User: The target is a DUF4376 domain-containing protein from Pseudomonas, possibly a single domain of it: MAKVPCTEVLNFVSIARQAGSTGDEAIRFDGEFLYVDDVEQAPLEAALLAYDPLADERDRSASRIAARRYMAEVGGISVNSMRINTDDRSKLLINGAAVEAMLDPGYVLRWKAEDGFVDLTAQQVIAVARAVRAHVQACFDREAALLAELAAGTFTEDLLEEGWPNG

The starting minibinder has 86 residues: GKEELYKKILDFLEKEKAKVDAKSDKKFIEKMLKFLKELKEKGFKDIAELNLALFKLREEVSGIQALKIFLKFNKMIQKYYKEIKQ

Where does it sit?

Expert: Binder helix 3 lies against target Val9, Phe12 and Phe29 to Gly31, and helix 4 against target Pro53, Leu54 and Glu57. The start of helix 2 meets target Asp158. All structures and binding effects here are computed, not measured.

User: Each variant edits the best binder so far, the parent sequence. Binder Lys23's backbone hydrogen-bonds to target Asp158, and binder Lys68 rests on target Leu54. Do K23Q and K68E make association less stable?

Expert: Yes, predicted association is far less stable, with no reliable pose. Losing positive charge near an acidic surface may hurt, but neither edit is isolated.

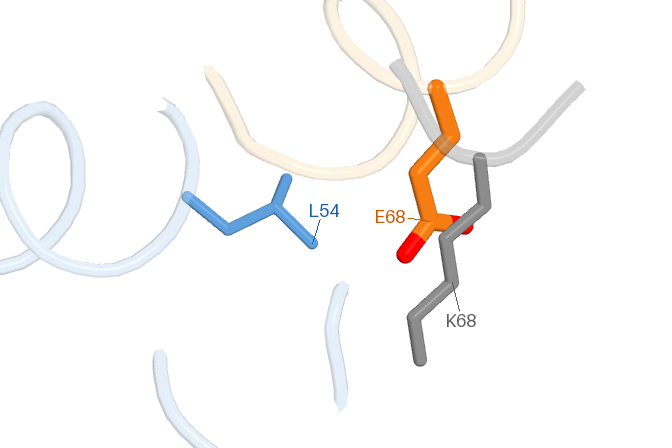
K68E beside target Leu54, with the old side chain gray, the new one orange and target residues blue. Each close-up shows one of several predicted models, with close polar atoms joined by dashes; the description keeps to bonds found in a majority of the models.

User: Binder Phe55 touches target Val9, Phe12 and Phe29. True or false: F55L strengthens binding.

Expert: True, predicted binding improves, and this becomes the parent sequence. Leucine gives up target Phe29, while binder Arg58 gains target Leu10 and a hydrogen bond to Val9's backbone. The smaller side chain may let the helix settle better.

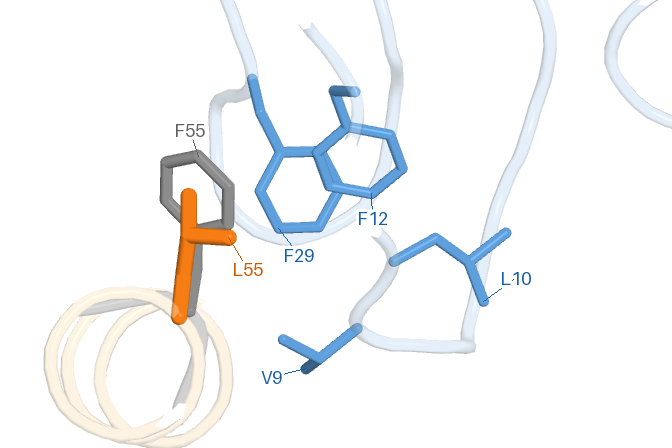
F55L with target Val9, Leu10, Phe12 and Phe29.

User: Binder Ser24 hydrogen-bonds to target Asp158, and binder Arg58 to target Val9 and Tyr51. Is the effect of S24L with R58V on affinity positive, negative or null?

Expert: Strongly negative in the prediction, leaving no dependable placement. Neither new side chain can hydrogen-bond, a plausible cause.

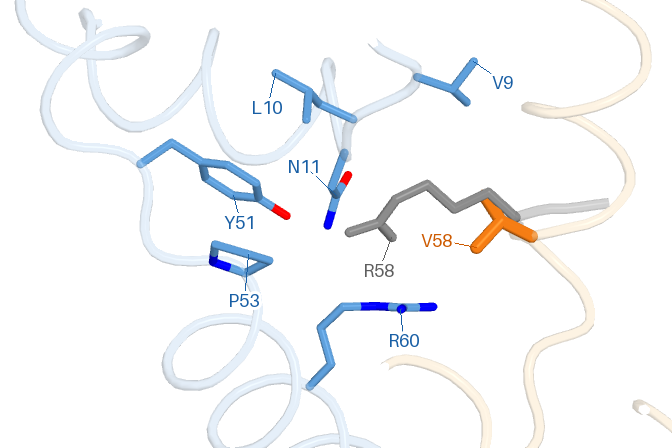
R58V on the parent pose, near target Val9 and Tyr51.

User: Binder Ser62 hydrogen-bonds to target Arg64 and Glu157. Does S62E, with R58F replacing that same arginine, strengthen the binder's hold?

Expert: No, modelled binding gets much weaker and the pose is uncertain. Phenylalanine cannot make arginine's hydrogen bonds, and glutamate may repel target Glu157.

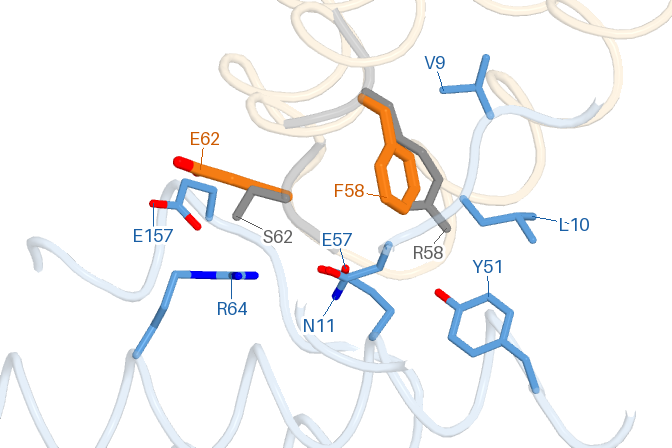
R58F and S62E on the parent pose, near target Tyr51, Arg64 and Glu157.

User: Binder Leu52 covers target Phe29, Asp30 and Gly31, and binder Leu71 meets target Pro53. How would L52H with L71I change the interaction?

Expert: They are predicted to weaken it greatly, and no clear pose emerges. Histidine's polarity or isoleucine's different branching could spoil the fit.

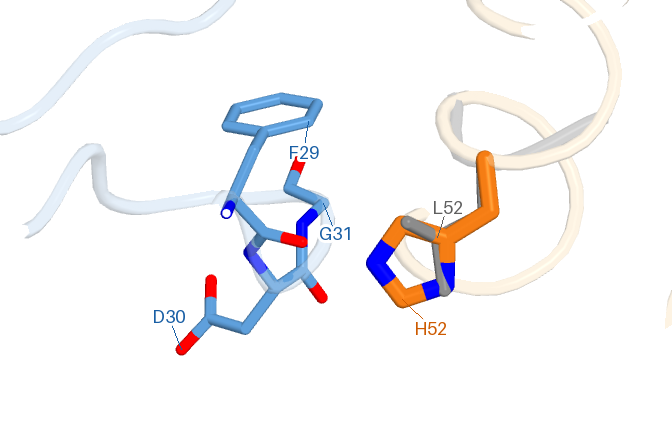
L52H on the parent pose, near target Phe29, Asp30 and Gly31.

User: Do L52D and R58W, at the contacts with target Asp30 and Tyr51 respectively, make association less stable?

Expert: Yes, computed stability drops sharply, without a trustworthy pose. Aspartate may repel target Asp30, and tryptophan may fit arginine's space poorly.

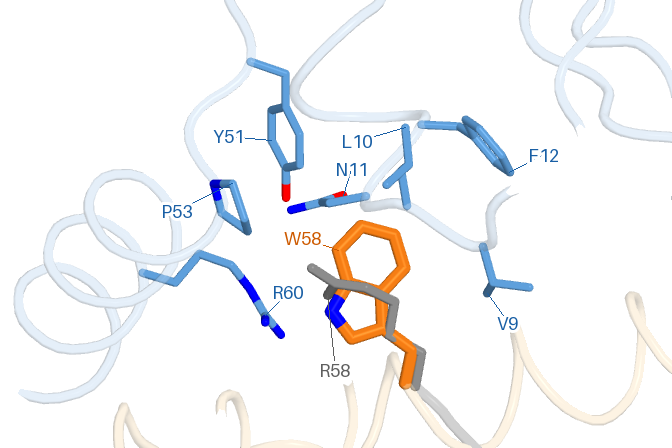
R58W on the parent pose, near target Val9, Leu10 and Tyr51.

User: Binder Gln65 has no consistent target contact. True or false: Q65I strengthens binding.

Expert: False; predicted binding is essentially unchanged, so the parent sequence stays. Isoleucine also finds no lasting contact, which probably explains it.

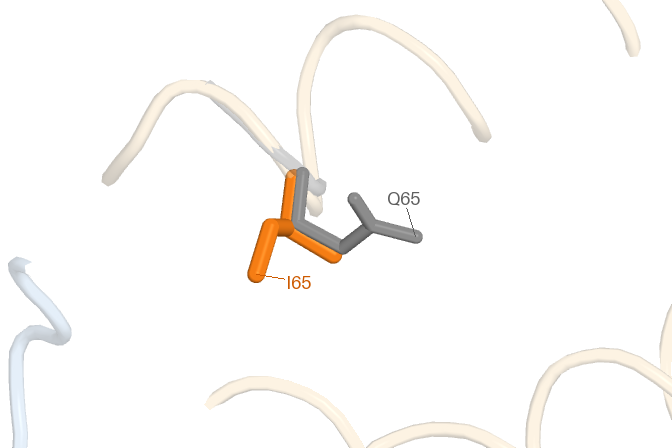
Q65I, with no target residue close enough to draw.

User: Binder Ala22 touches target Thr156, and binder Arg58 bonds to target Val9 and Tyr51. Is the effect of A22F with R58K positive, negative or null?

Expert: Negative, with a large predicted loss. Phenylalanine adds target Asp158 and Leu159. Lysine keeps arginine's packing but not its hydrogen bonds, and binder Ser62 and Gly63 lose their original bonds too. Lysine's shorter reach may matter, though either edit could be responsible.

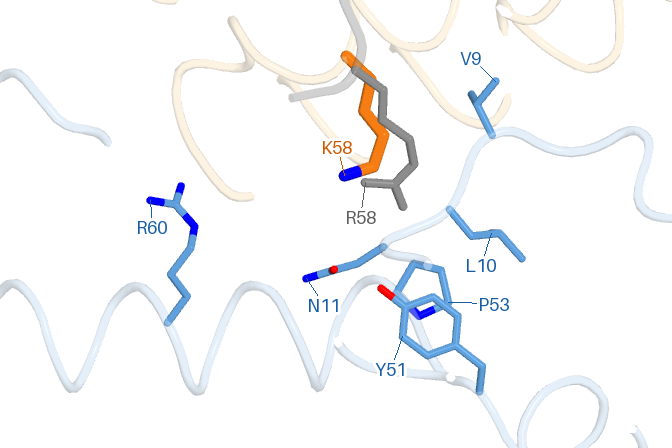
R58K with target Val9, Leu10 and Tyr51.

User: Do A22S, at the target Thr156 contact, and L52I, over target Phe29 to Gly31, strengthen the hold?

Expert: No, modelled binding stays roughly where it was, and neither is kept. Serine retains target Thr156, while isoleucine touches only target Asp30, suggesting that some of leucine's coverage is dispensable.

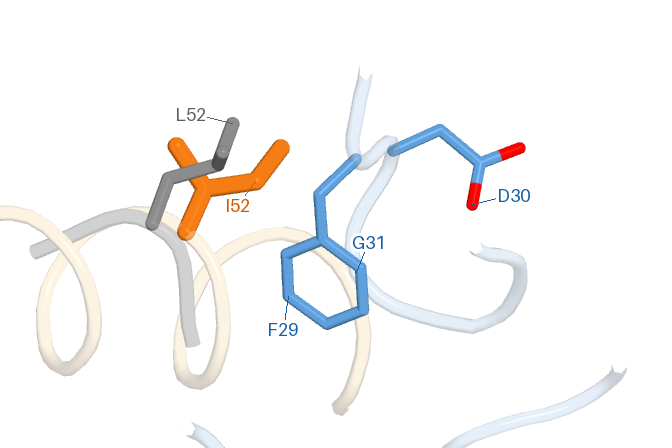
L52I with target Phe29, Asp30 and Gly31.

User: Binder Leu55 touches target Val9 and Phe12, and binder Leu67 lies on target Pro53, Leu54 and Glu57. How would L55F with L67Q change the interaction?

Expert: They are expected to weaken it severely, with no settled pose. Glutamine may suit that largely nonpolar patch badly, and L55F undoes the earlier gain.

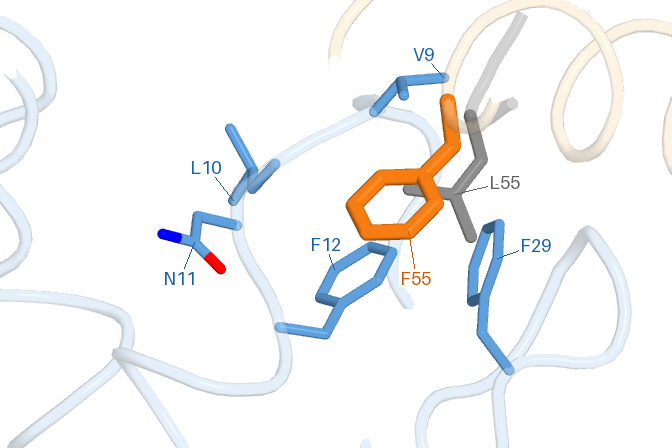
L55F on the parent pose, near target Val9, Phe12 and Phe29.

User: Does L67W alone, on that same patch, make association less stable?

Expert: Yes, predicted association becomes much less stable. Tryptophan hydrogen-bonds to target Glu57 but leaves Pro53 and Leu54, and binder Arg58 loses its hydrogen bonds. The bulk probably shifts the binder, and a new salt bridge from binder Lys75 to target Glu8 does not compensate.

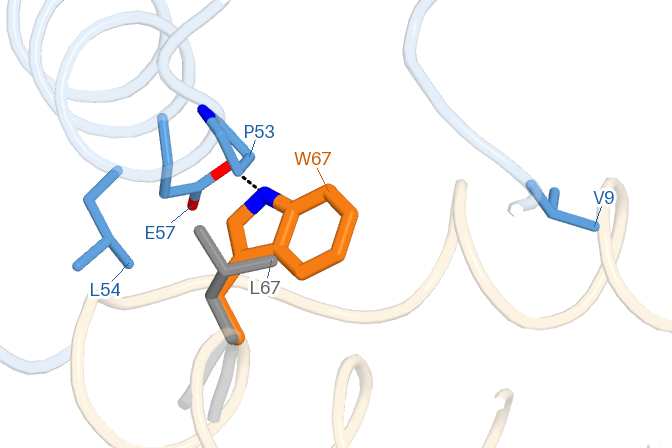
L67W with target Pro53, Leu54 and Glu57.

User: Binder Val61 grazes target Glu57 and Arg60, and binder Leu52 covers target Phe29 to Gly31. True or false: L52D with V61K strengthens binding.

Expert: False; computed binding gets far weaker, and the placement is unreliable. Aspartate beside target Asp30 is again suspect, though lysine near target Arg60 could contribute.

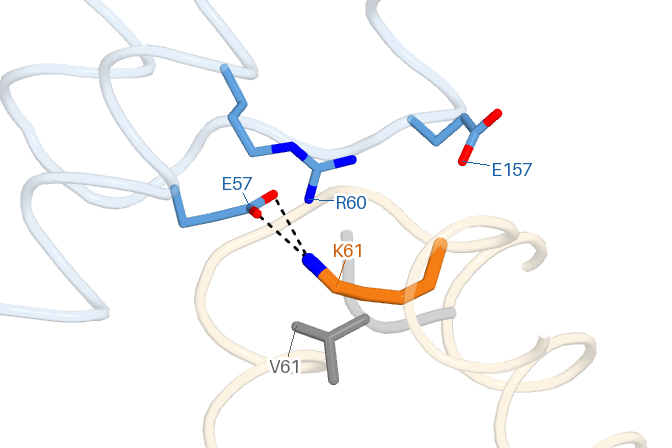
V61K with target Glu57, Arg60 and Glu157.

User: Binder Asn74 only brushes target Val9. Is the effect of N74Q, with V61I at that lightly touching valine, positive, negative or null?

Expert: Positive for predicted affinity, and both edits join the parent sequence. Binder Gln74 lies against target Glu8 and Val9 and hydrogen-bonds to Val9's backbone, while binder Gln78 gains a bond to target Thr7's backbone. Binder Ile61 has no steady contact, and binder Ser62 loses its hydrogen bonds. Glutamine's extra reach is a plausible reason, but the edits are not tested separately.

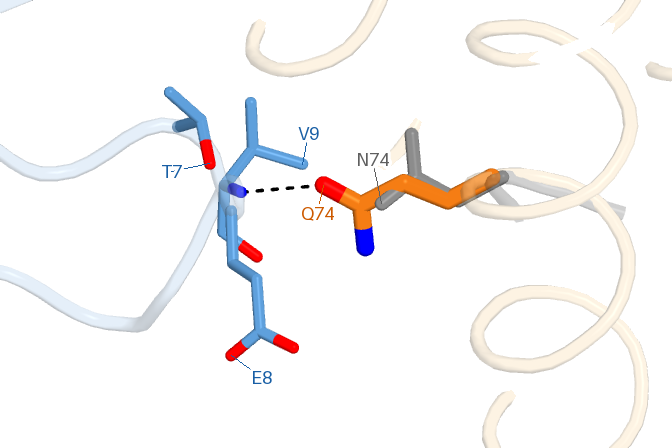
N74Q with target Thr7, Glu8 and Val9.

User: Binder Leu55 still touches target Val9 and Phe12. Does L55F alone strengthen the hold?

Expert: No, predicted binding gets weaker. Phenylalanine regains target Phe29, so the contacts do not explain the loss, but the preference for leucine repeats.

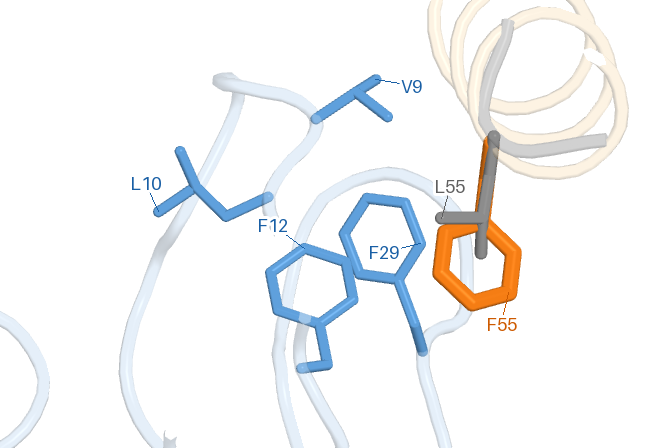
L55F with target Val9, Leu10, Phe12 and Phe29.

User: Binder Gly63's backbone hydrogen-bonds to target Glu57, and binder Leu71 rests on target Pro53. How would G63W with L71F change the interaction?

Expert: They would weaken it greatly, by prediction. Tryptophan trades that bond for contact with target Phe155 and Thr156, and phenylalanine adds target Leu10. Binder Ser24 loses its bonds to target Asp158, and binder Arg58 its bond to target Val9. The added bulk may pry these partners apart.

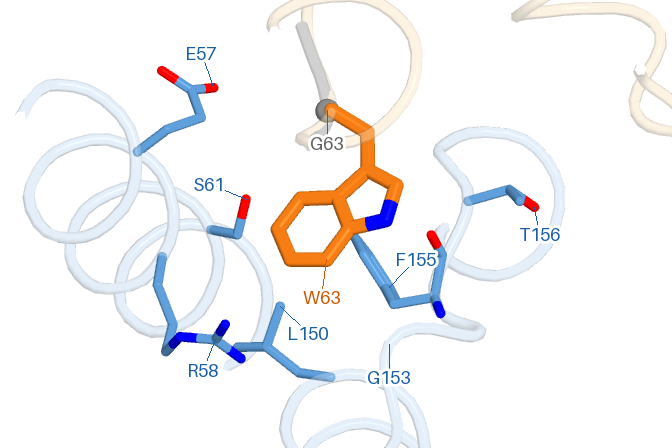
G63W with target Glu57, Phe155 and Thr156.

User: Binder Asn51 touches target Phe29 and hydrogen-bonds to Gly31's backbone, and binder Leu67 covers target Pro53, Leu54 and Glu57. Do N51V and L67N make association less stable?

Expert: Yes, modelled association is far less stable, with no convincing pose. Valine lacks the bonding amide and asparagine lacks leucine's nonpolar surface; either could matter.

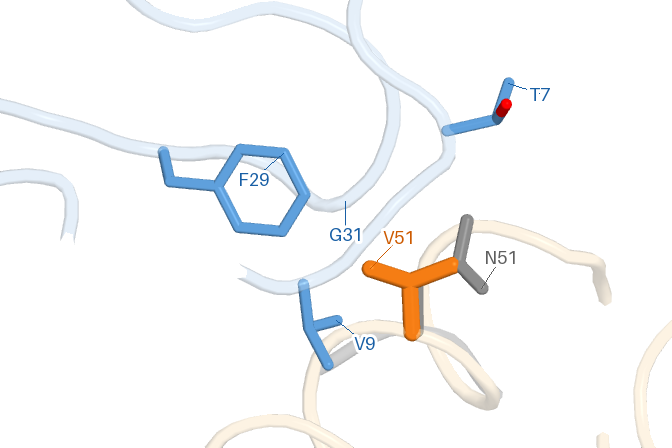
N51V on the parent pose, near target Phe29 and Gly31.

User: Binder Ser24 bonds to target Asp158 through both backbone and side chain, and binder Leu52 spans target Phe29 to Gly31. True or false: S24N with L52V strengthens binding.

Expert: False; predicted binding is about the same, and neither is kept. Asparagine retains the backbone bond and touches target Glu157. Valine touches only target Asp30, while binder Leu55 picks up target Phe29, perhaps compensating.

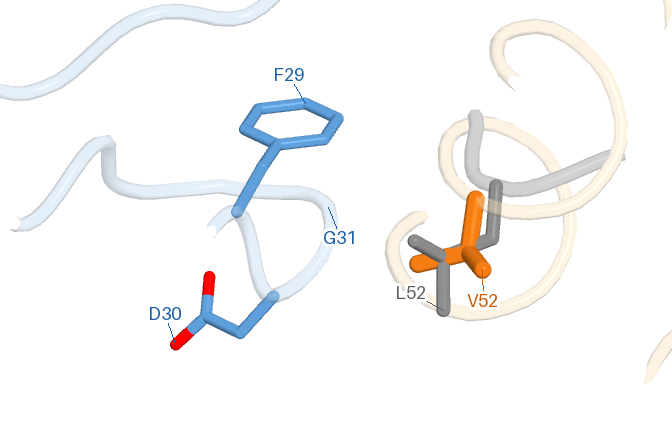
L52V with target Phe29, Asp30 and Gly31.

User: Which design is best overall, and what does this target want?

Expert: The best carries F55L, V61I and N74Q, and is predicted to bind far better than the start, in a confidently modelled pose: GKEELYKKILDFLEKEKAKVDAKSDKKFIEKMLKFLKELKEKGFKDIAELNLALLKLREEISGIQALKIFLKFQKMIQKYYKEIKQ

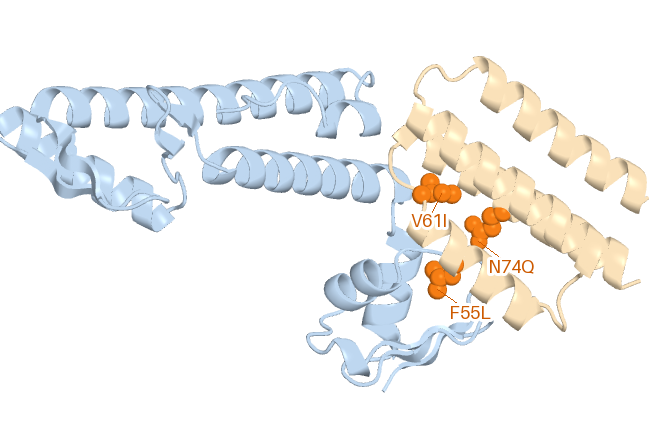
The final complex, with the target pale blue, the binder pale orange and side chains changed from the start as orange spheres.

The predictions favor long polar side chains that reach the backbone of the target's Thr7 to Val9 loop: binder Arg58, Gln74 and Gln78, with Arg58 also bonding to target Tyr51. Every variant replacing that arginine fares far worse, although each carries a second edit. Binder Asn51 supplies an amide for target Gly31, and the backbones of binder Lys23, Ser24 and Gly63 meet target Asp158 or Glu57.

They also favor medium-sized aliphatic side chains: binder Leu55 on target Val9 and Phe12, and binder Ile64, Leu67 and Leu71 around target Pro53 and Leu54. Binder position 52 appears to accept leucine, isoleucine or valine, and positions 22, 24 and 65 allow some change.

The clearest things to avoid in the binder are phenylalanine at 55 and tryptophan at 67. Paired edits also argue, less directly, against polar residues at 52 or 67, bulk at 63, and added negative charge near the target's acidic residues.